The target is a TRAM domain-containing protein: MEQDKDSLKKPLKDNAGVFVVQEGRNYDQVIVKDNNGKIGIIRDGKLLKKLKPGDVVKGIIITDKETFFVFRPLEILEKSKSEEYLKQRVIVKEGKNTDVAVIELKGPVVRKFVGKFVEVLLFPMEEKLEV

The starting binder is an antibody Fv: VH: EVQLVESGGGLVQPGGSLRLSCVASGLTLGGYPVSWVRQAPGKGLEWVSAIILSYDITYYSDSVKGRFTISRDSSMNTLYLQMDSLRVEDTAVYFCARSIDSGGGGYYLFNHTAEYWGQGTLVTVSS VL: QSVVTQPPSVSAAPGQKVTISCSGGSFDDDDTGVSWYQQLPGTAPKLLIYDDDERPSGIPDRFSGSKSGTSATLDITGLQTGDEADYYCGTLDDRKLAQVFGGGTKLTVL

Structure prediction before any mutation:
């Protein structure tokens, strides 16, 4: 796949558009943005659950408001090259004893890390605040 | 331990106003769509309004647009529904609902898959 | 107004199977998920099925969902008298930017 990402941010065929998926305000949230930095909120659906930051996605702009637009993904055109890390907001729980802690990771991508040595970074956050 | 509790319902005359509250405990609202859904006596469920708290993005059904305003407190733990210019057809039990946590890479905009529901608060609009 | 259609009522005997249908234009692609809710008399709705066929934790497998074409179904097997309730389907309507519910189906267990 070559360098067509800038031209792919424009709507194609009526309300169509191509975007690079980006991190949202929560650790596990994804959004898209247009060339001016306007936030595209991704419409609920099965494809949304498969998106990661860095993916290139084609879809339809359902609504375009002054401060945000709503994006319906149709097809992942290119997967992010780096799928080596996972970011999730989790609660750290007590394990079998006080020297052990556990976390529960969610989503189908978790399977690729099962059985592997990983480095874990923990960043404390407040339970009730937006991240 | 997870609860959503609605309050603020009551009897009001047409043209009047009420403010409903929904208080969450034991769950996070900040990154999820949270909705008001109503049910008129003997009728079905009707979506009213939703907010994505972390972006302050709000949206409304056509039946309430311009009359109802959804908002939240600064802690993102309480939602409000300000209902103005009330009509008899607004009579309903009003539920607060938060979307399911699907995991795996994102929150959903317009999440209609409501897992957590309050028990509702009754609004009666009559002369 | 709902653009989603459900039969107003269905009935079957204990132990039998019942199918509740839900149809509308917003069901015409495989990406848009359909949800199903049970509402027992005098209670709040309870999520039974999401994303067409997924069950939340605690929902028994005698409740199942599917979607094909412009239609979705909720199947309930091994009917019990406690299943007597109103059942709603729900989905996302892109044109309204809104959640929409079907009109509801009253299940009577005879």
């Amino acid at each position: 796949m070559e360098q067509d990402k800038d031209s792919l941010k424009k709507p194609l065929k009526d309300n169509a558009g191509v975007f690079v998926v980006q991190e949202g305000r929560n650790y596990d949230q994804v959004i898209v943005k247009d060339n001016n930095g306007k936030i595209g909120i991704i419409r609920d659906g099965k494809l949304l659950k498969k998106l990661k930051p860095g993916d290139v996605v084609k879809g339809i702009i359902i609504t375009d408001k002054e401060t945000f637009f709503v994006f319906r993904p149709l097809e992942i055109l290119e997967k992010s090259k780096s799928e080596e890390y996972l970011k999730q907001r989790v609660i750290v729980k007590e394990g079998k004893n006080t020297d052990v802690a556990v976390i529960e990771l969610k989503g189908p991508v978790v399977r690729k890390f099962v059985g592997k040595f990983v480095e874990v970074l923990l960043f404390p956050m407040e339970e009730k605040l937006e991240v | 331990e997870v609860q959503l509790v609605e309050s603020g319902g009551g009897l009001v005359q047409p043209g009047g106003s009420l403010r409903l509250s929904c208080v969450a405990s034991g769950l996070t609202l900040g990154g999820y769509p949270v909705s008001w859904v109503r049910q008129a006596p003997g009728k079905g469920l009707e979506w009213v309004s939703a907010i994505i708290l972390s972006y302050d993005i709000t949206y409304y059904s056509d039946s309430v647009k311009g009359r109802f305003t959804i908002s939240r407190d600064s802690s993102m733990n309480t939602l409000y529904l300000q209902m103005d210019s009330l009509r008899v057809e607004d009579t309903a039990v009003y539920f607060c609902a938060r979307s399911i946590d699907s995991g795996g890479g994102g929150y959903y905009l317009f999440n209609h898959t409501a897992e957590y529901w309050g028990q509702g608060t009754l609004v009666t609009v009559s002369s | 107004q709902s653009v989603v259609t459900q039969p107003p009522s269905v009935s079957a005997a204990p132990g039998q199977k019942v199918t509740i249908s839900c149809s509308g234009g917003s069901f015409d692609d495989d990406d848009t998920g359909v949800s199903w809710y049970q509402q027992l008399p005098g209670t709040a709705p309870k999520l039974l099925i999401y994303d067409d066929d997924e069950r939340p934790s605690g929902i028994p497998d005698r409740f199942s969902g599917s979607k094909s074409g412009t239609s979705a179904t909720l199947d309930i097997t091994g009917l019990q008298t406690g299943d007597e309730a109103d059942y709603y389907c729900g989905t996302l309507d892109d044109r309204k930017l809104a959640q929409v519910f079907g009109g509801g189906t009253k299940l009577t267990v005879l």

The site combines a hydrophobic patch (I39, I41, F68, V70), basic residues (R43, K46, K49, R72) and acidic D28 and D44. Binder residues are marked HC (heavy chain) or LC (light chain), numbered sequentially along each chain; unmarked residues are the target's. Each round modifies the parent, the best design so far. All structures and binding outcomes are computer predictions, not measurements.

## Round 1

Problem: Is LC L92G+L97G predicted to bind better than the parent, worse, or the same?

Solution: The same. In CDR-L3, LC L92 only grazes R43 and D44, while LC L97 packs against T63 and V70. The glycines give up these contacts, but the pose shifts and HC backbone hydrogen bonds to D28 and Q29 appear, perhaps compensating.

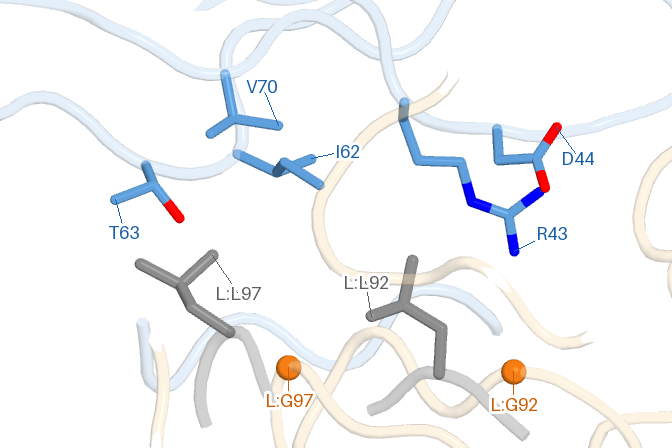
LC L92G+L97G near R43, D44, T63 and V70, with old side chains gray, new ones orange and target residues blue. Dashes in these pictures mark polar contacts in a single prediction; a bond that most other predictions lack is treated as absent in the text.

## Round 2

Problem: Keep, cut, or indifferent on LC Y50F?

Solution: Indifferent; predicted binding is flat. Either ring at this framework position just brushes K49, so the hydroxyl seems dispensable.

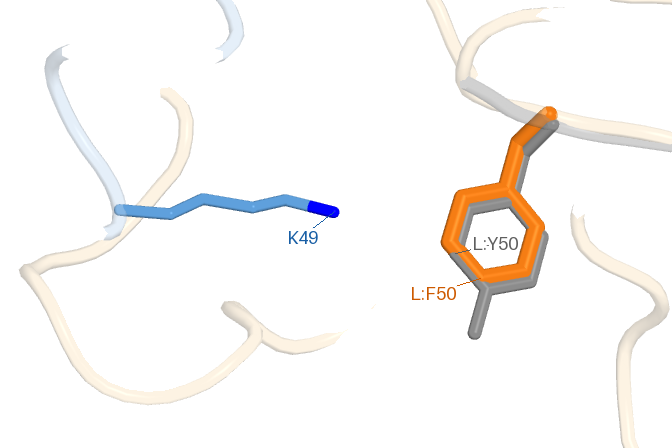
LC Y50F beside K49, with the old binder overlaid on the new pose.

## Round 3

Problem: What does HC D101R+G105R+G106A do to the modelled strength of the complex?

Solution: Nothing notable. In CDR-H3, previously idle position 101 gains a salt bridge to D28, and HC R105 packs against K52. HC A106 keeps the backbone bond to D28 and adds packing on L48. The shifted pose loses HC I57's contact with I41 and LC D29's bridge to R72, possibly cancelling the gains.

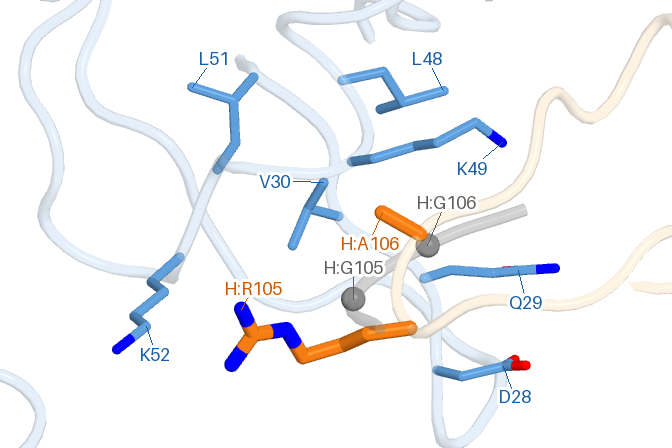
HC G105R+G106A near D28, L48 and K52.

## Round 4

Problem: How does HC G106R+LC L92G change predicted affinity?

Solution: It probably leaves it unchanged. The arginine trades glycine's backbone bond to D28 for a salt bridge and reaches L48 and L51. LC G92 drops its faint contacts, and LC L97 leaves V70 as the pose moves. Pairing opposite charges brings no net gain here.

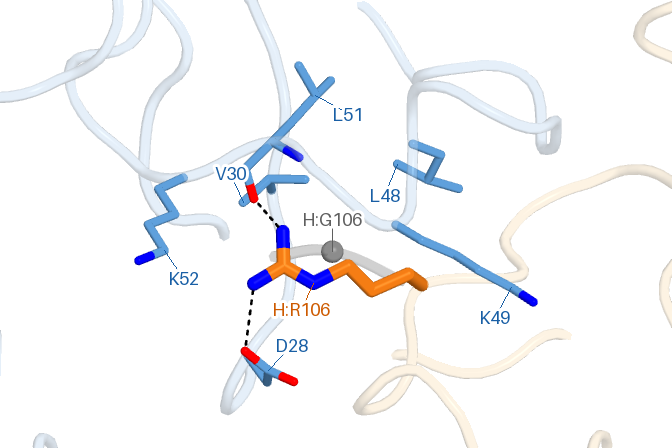
HC G106R near D28, L48 and L51, with the old binder overlaid on the new pose.

## Round 5

Problem: Would you expect HC Y108D+L109F+LC D30S to make a stronger or weaker binder?

Solution: Weaker, in the model. In the parent, HC Y108 lies against D44, L48 and K49, HC L109 meets I41, and LC D30 skims K46. The variant has no reliable pose. An aspartate near D44 could repel it, or phenylalanine could crowd I41, but neither swap is tested alone.

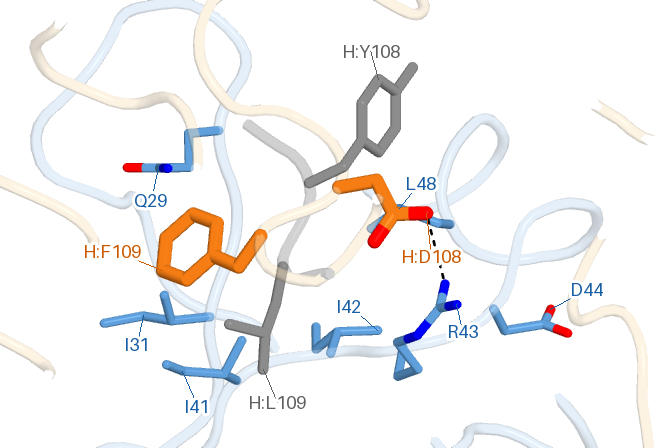
HC Y108D+L109F near I41, D44 and L48.

## Round 6

Problem: Is HC G106I predicted to bind less well than the parent?

Solution: No, just as well. Isoleucine packs against D28 in place of glycine's backbone bond, and HC G31 gains a bond to Q29. The position evidently has room for a branched side chain.

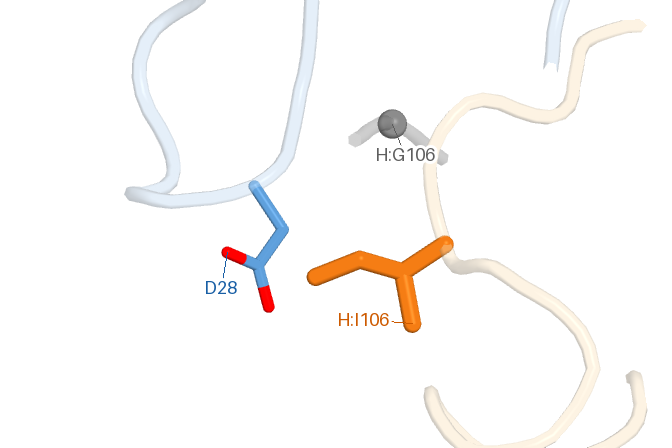
HC G106I beside D28, with the old binder overlaid on the new pose.

## Round 7

Problem: Does HC I57L make predicted binding better, worse, or the same?

Solution: The same. Both isomers pack from CDR-H2 against I41 and F68, suggesting that this hydrophobic patch accepts either shape.

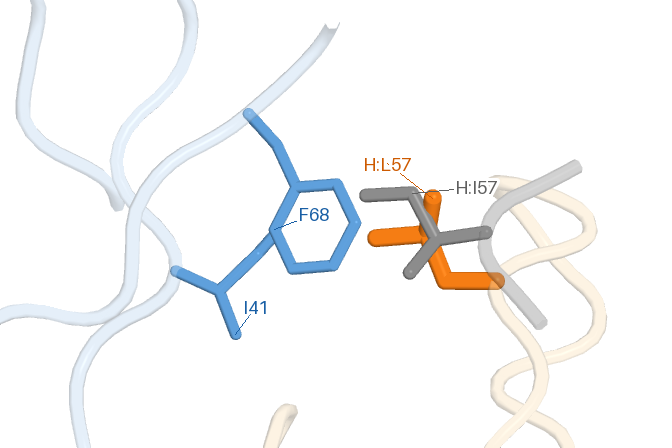
HC I57L beside I41 and F68.

## Round 8

Problem: What is your call on HC S102H: keep, cut, or indifferent?

Solution: Indifferent; computed binding holds level. Serine makes no lasting contact, whereas histidine reaches K49, and HC H112 gains a hydrogen bond to D44. The extra contacts bring no clear benefit.

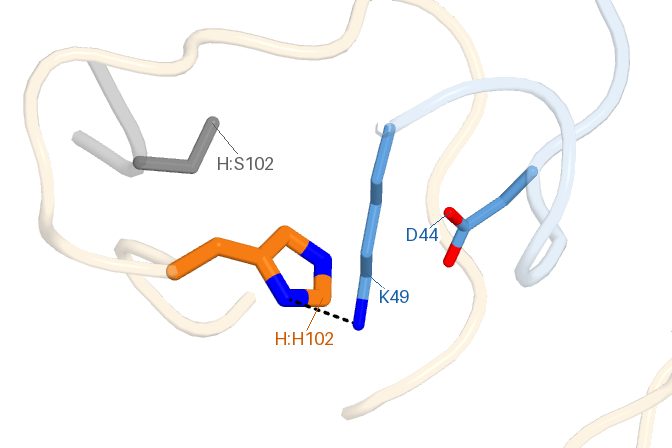
HC S102H near D44 and K49.

## Round 9

Problem: What does HC Y32H+G105P+LC D51G do to the complex's predicted strength?

Solution: Nothing notable. HC position 32 stays out of contact, and proline, like the glycine before it, only grazes D28. LC G51 forfeits the salt bridge to K49. New contacts in the shifted pose, HC F110 with R43 and HC N111 with D44, may offset that loss.

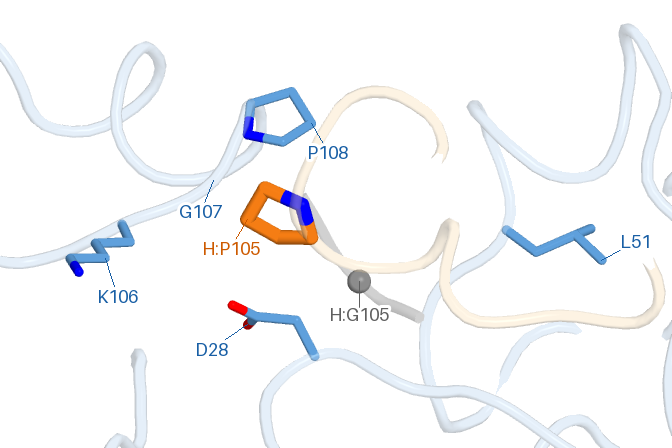
HC G105P near D28, L51 and K106.

## Round 10

Problem: How does HC I57K+G106K+LC L97F change predicted affinity?

Solution: It probably lowers it, and sharply. No dependable pose emerges. HC K57 puts a charge where isoleucine meets I41 and F68, and LC F97 adds bulk where leucine meets T63 and V70. Either is a likelier culprit than HC K106, since that position tolerates arginine, but the causes cannot be separated.

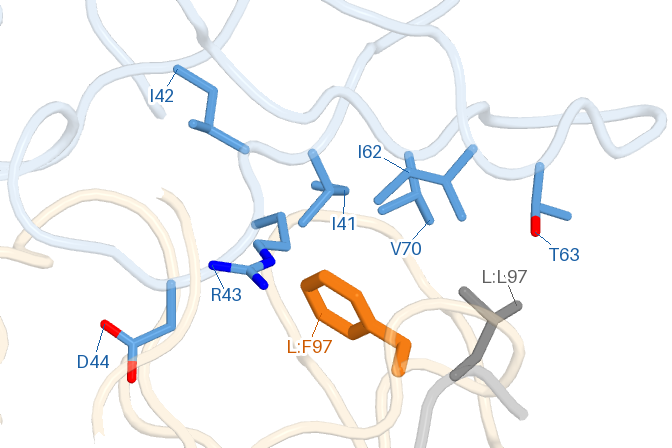
LC L97F near T63 and V70, with the variant overlaid on the parent's pose.

## Round 11

Problem: Would HC G103L give a stronger or weaker predicted binder?

Solution: Neither; it is comparable. Glycine has no stable contact, while leucine reaches G107 and P108 as the pose shifts. Packing there seems to add little.

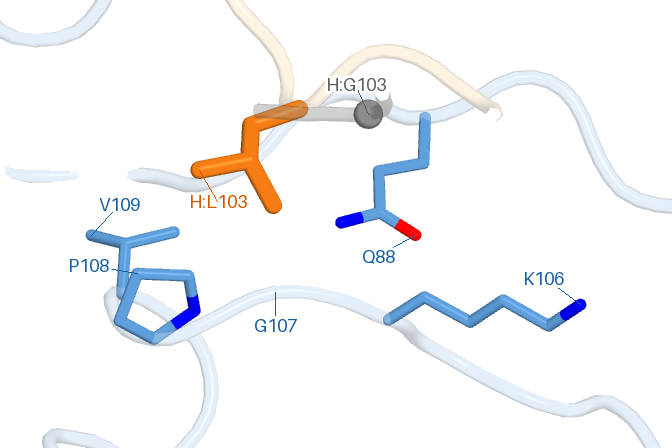
HC G103L near G107 and P108.

## Round 12

Problem: Is HC I52A expected to bind less well than the parent?

Solution: No, just as well. This CDR-H2 isoleucine only brushes I41, so alanine has little to lose. HC H112 also picks up a hydrogen bond to D44.

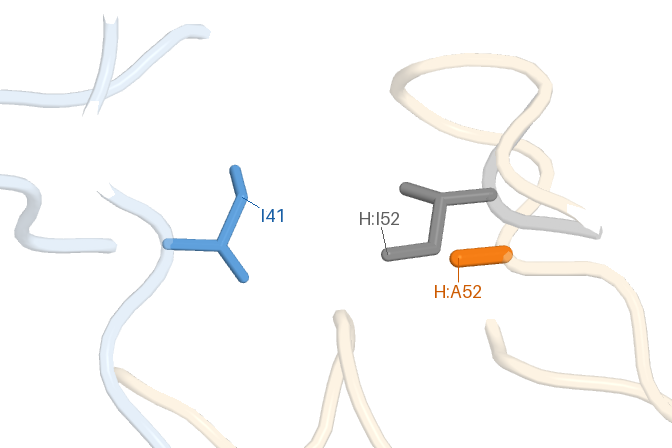
HC I52A beside I41.

## Round 13

Problem: Is HC L109G predicted to bind better, worse, or the same?

Solution: Better, and it becomes the parent. Leucine's packing on I41 gives way to faint contacts with I42 and L48. Meanwhile HC S54 gains a hydrogen bond to Q29, HC Y55 reaches I31, and HC F110 now packs on I41 and pairs its backbone with I42. A small, flexible residue may let its neighbors settle more closely.

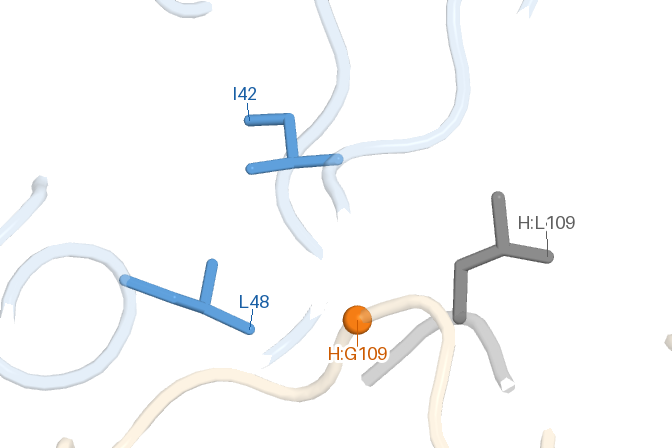
HC L109G near I42 and L48, with the old binder overlaid on the new pose.

## Round 14

Problem: Keep, cut, or indifferent on HC F110Y+LC D31Y?

Solution: Cut; predicted binding worsens. HC Y110 retains phenylalanine's contacts and adds R43 and D44. In CDR-L1, however, tyrosine replaces aspartate's salt bridge to R43 and hydrogen bonds to the K46 and L47 backbone with packing alone. The pose shifts, and LC T32 loses its bond to R43. Losing this polar network is the likelier cause, though neither swap is isolated.

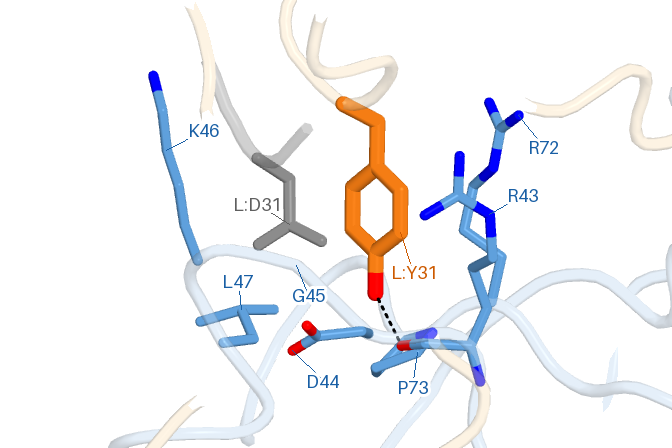
LC D31Y near R43, K46, L47 and R72.

## Round 15

Problem: What does HC N111G+H112T+LC G33S do to the modelled complex?

Solution: It strengthens it, giving a new parent. HC T112 packs against D44, where histidine has no lasting contact, while HC position 111 still only skims D44. LC S33 newly brushes K46, although LC K67 also approaches that like charge. Smaller CDR-H3 residues may fit better around D44, but the credit belongs to the set.

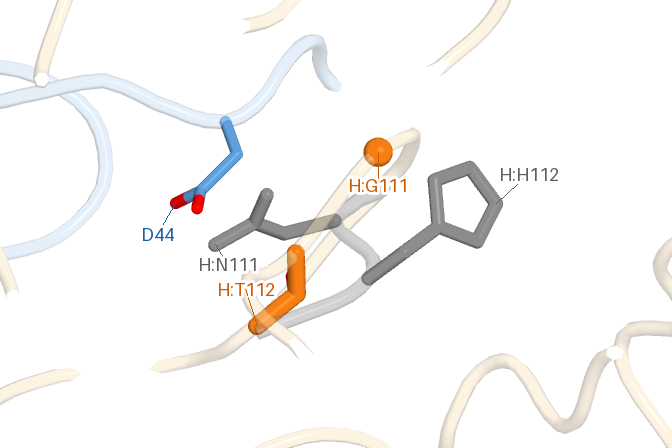
HC N111G+H112T beside D44.

## Round 16

Problem: How does HC G31D change predicted affinity?

Solution: It probably leaves it unchanged. This CDR-H1 glycine grazes N26 and Q29; aspartate grazes only N26 and finds no charged partner. HC Y108 gains packing on N26, without clear effect.

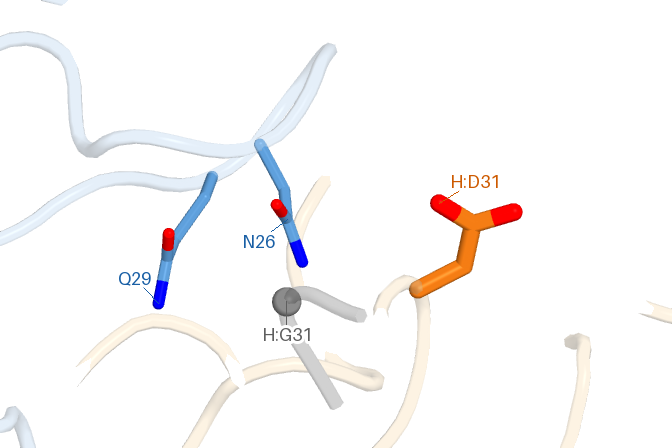
HC G31D near N26 and Q29.

## Round 17

Problem: Would you expect HC S102N+LC L92W to make a stronger or weaker binder?

Solution: Stronger, as predicted by the model, so both swaps are kept. Where serine is idle, asparagine hydrogen bonds to Y27 and the R89 backbone, packs on Q88, and bonds to D28 through its own backbone. Tryptophan extends leucine's packing on R43 to D44. The pose shifts, bringing HC Y32 onto Y27 and D28 but breaking HC F110's backbone pairing with I42. Asparagine's amide may suit this polar spot better than histidine, though tryptophan could also drive the gain.

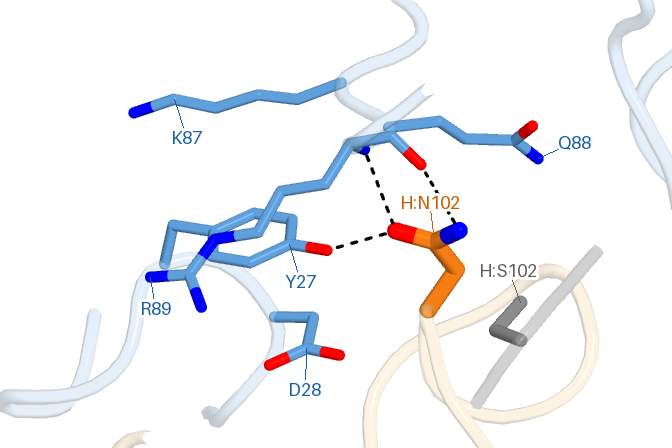
HC S102N near Y27, D28, Q88 and R89, with the old binder overlaid on the new pose.

## What the target wants

The best design carries HC S102N+L109G+N111G+H112T and LC G33S+L92W: VH: EVQLVESGGGLVQPGGSLRLSCVASGLTLGGYPVSWVRQAPGKGLEWVSAIILSYDITYYSDSVKGRFTISRDSSMNTLYLQMDSLRVEDTAVYFCARSIDNGGGGYYGFGTTAEYWGQGTLVTVSS VL: QSVVTQPPSVSAAPGQKVTISCSGGSFDDDDTSVSWYQQLPGTAPKLLIYDDDERPSGIPDRFSGSKSGTSATLDITGLQTGDEADYYCGTWDDRKLAQVFGGGTKLTVL

Its predicted binding is far better than the starting design's, with moderate confidence in the interface.

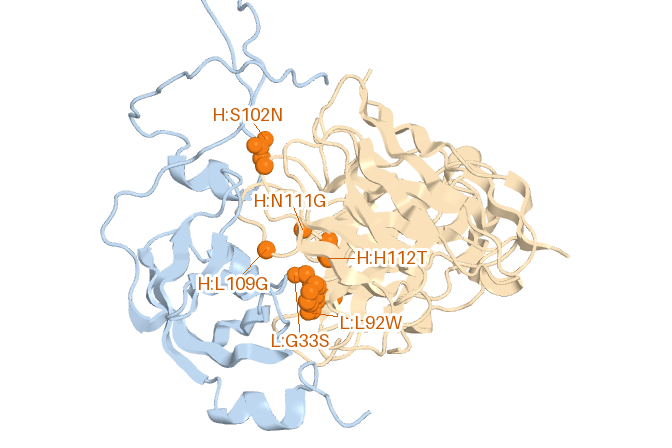
The final complex, with the target pale blue, the binder pale orange and changed side chains as orange spheres.

The predictions favor hydrophobic cover for I39, I41, F68 and V70, supplied by HC Y55, I57 (or leucine) and F110. The basic residues suit aspartates: LC D29, D31 and D94 meet R43 or R72, and LC D52 meets K46. LC D51's bridge to K49 appears more expendable.

In CDR-H3, they favor aromatic HC Y107 and Y108 along D28 and Q29, and glycine at HC 109, the only swap that helps when tested alone. Small residues at HC 111 and 112 bond to D44, and HC N102 with LC W92 widens the interface, though these gains come in combinations.

Extra contacts from HC 103 or 106 offer little. The swaps to be wary of, each seen only alongside others, are charge at HC 57 or 108, added bulk at HC 109 or LC 97, and loss of the aspartate at LC 31.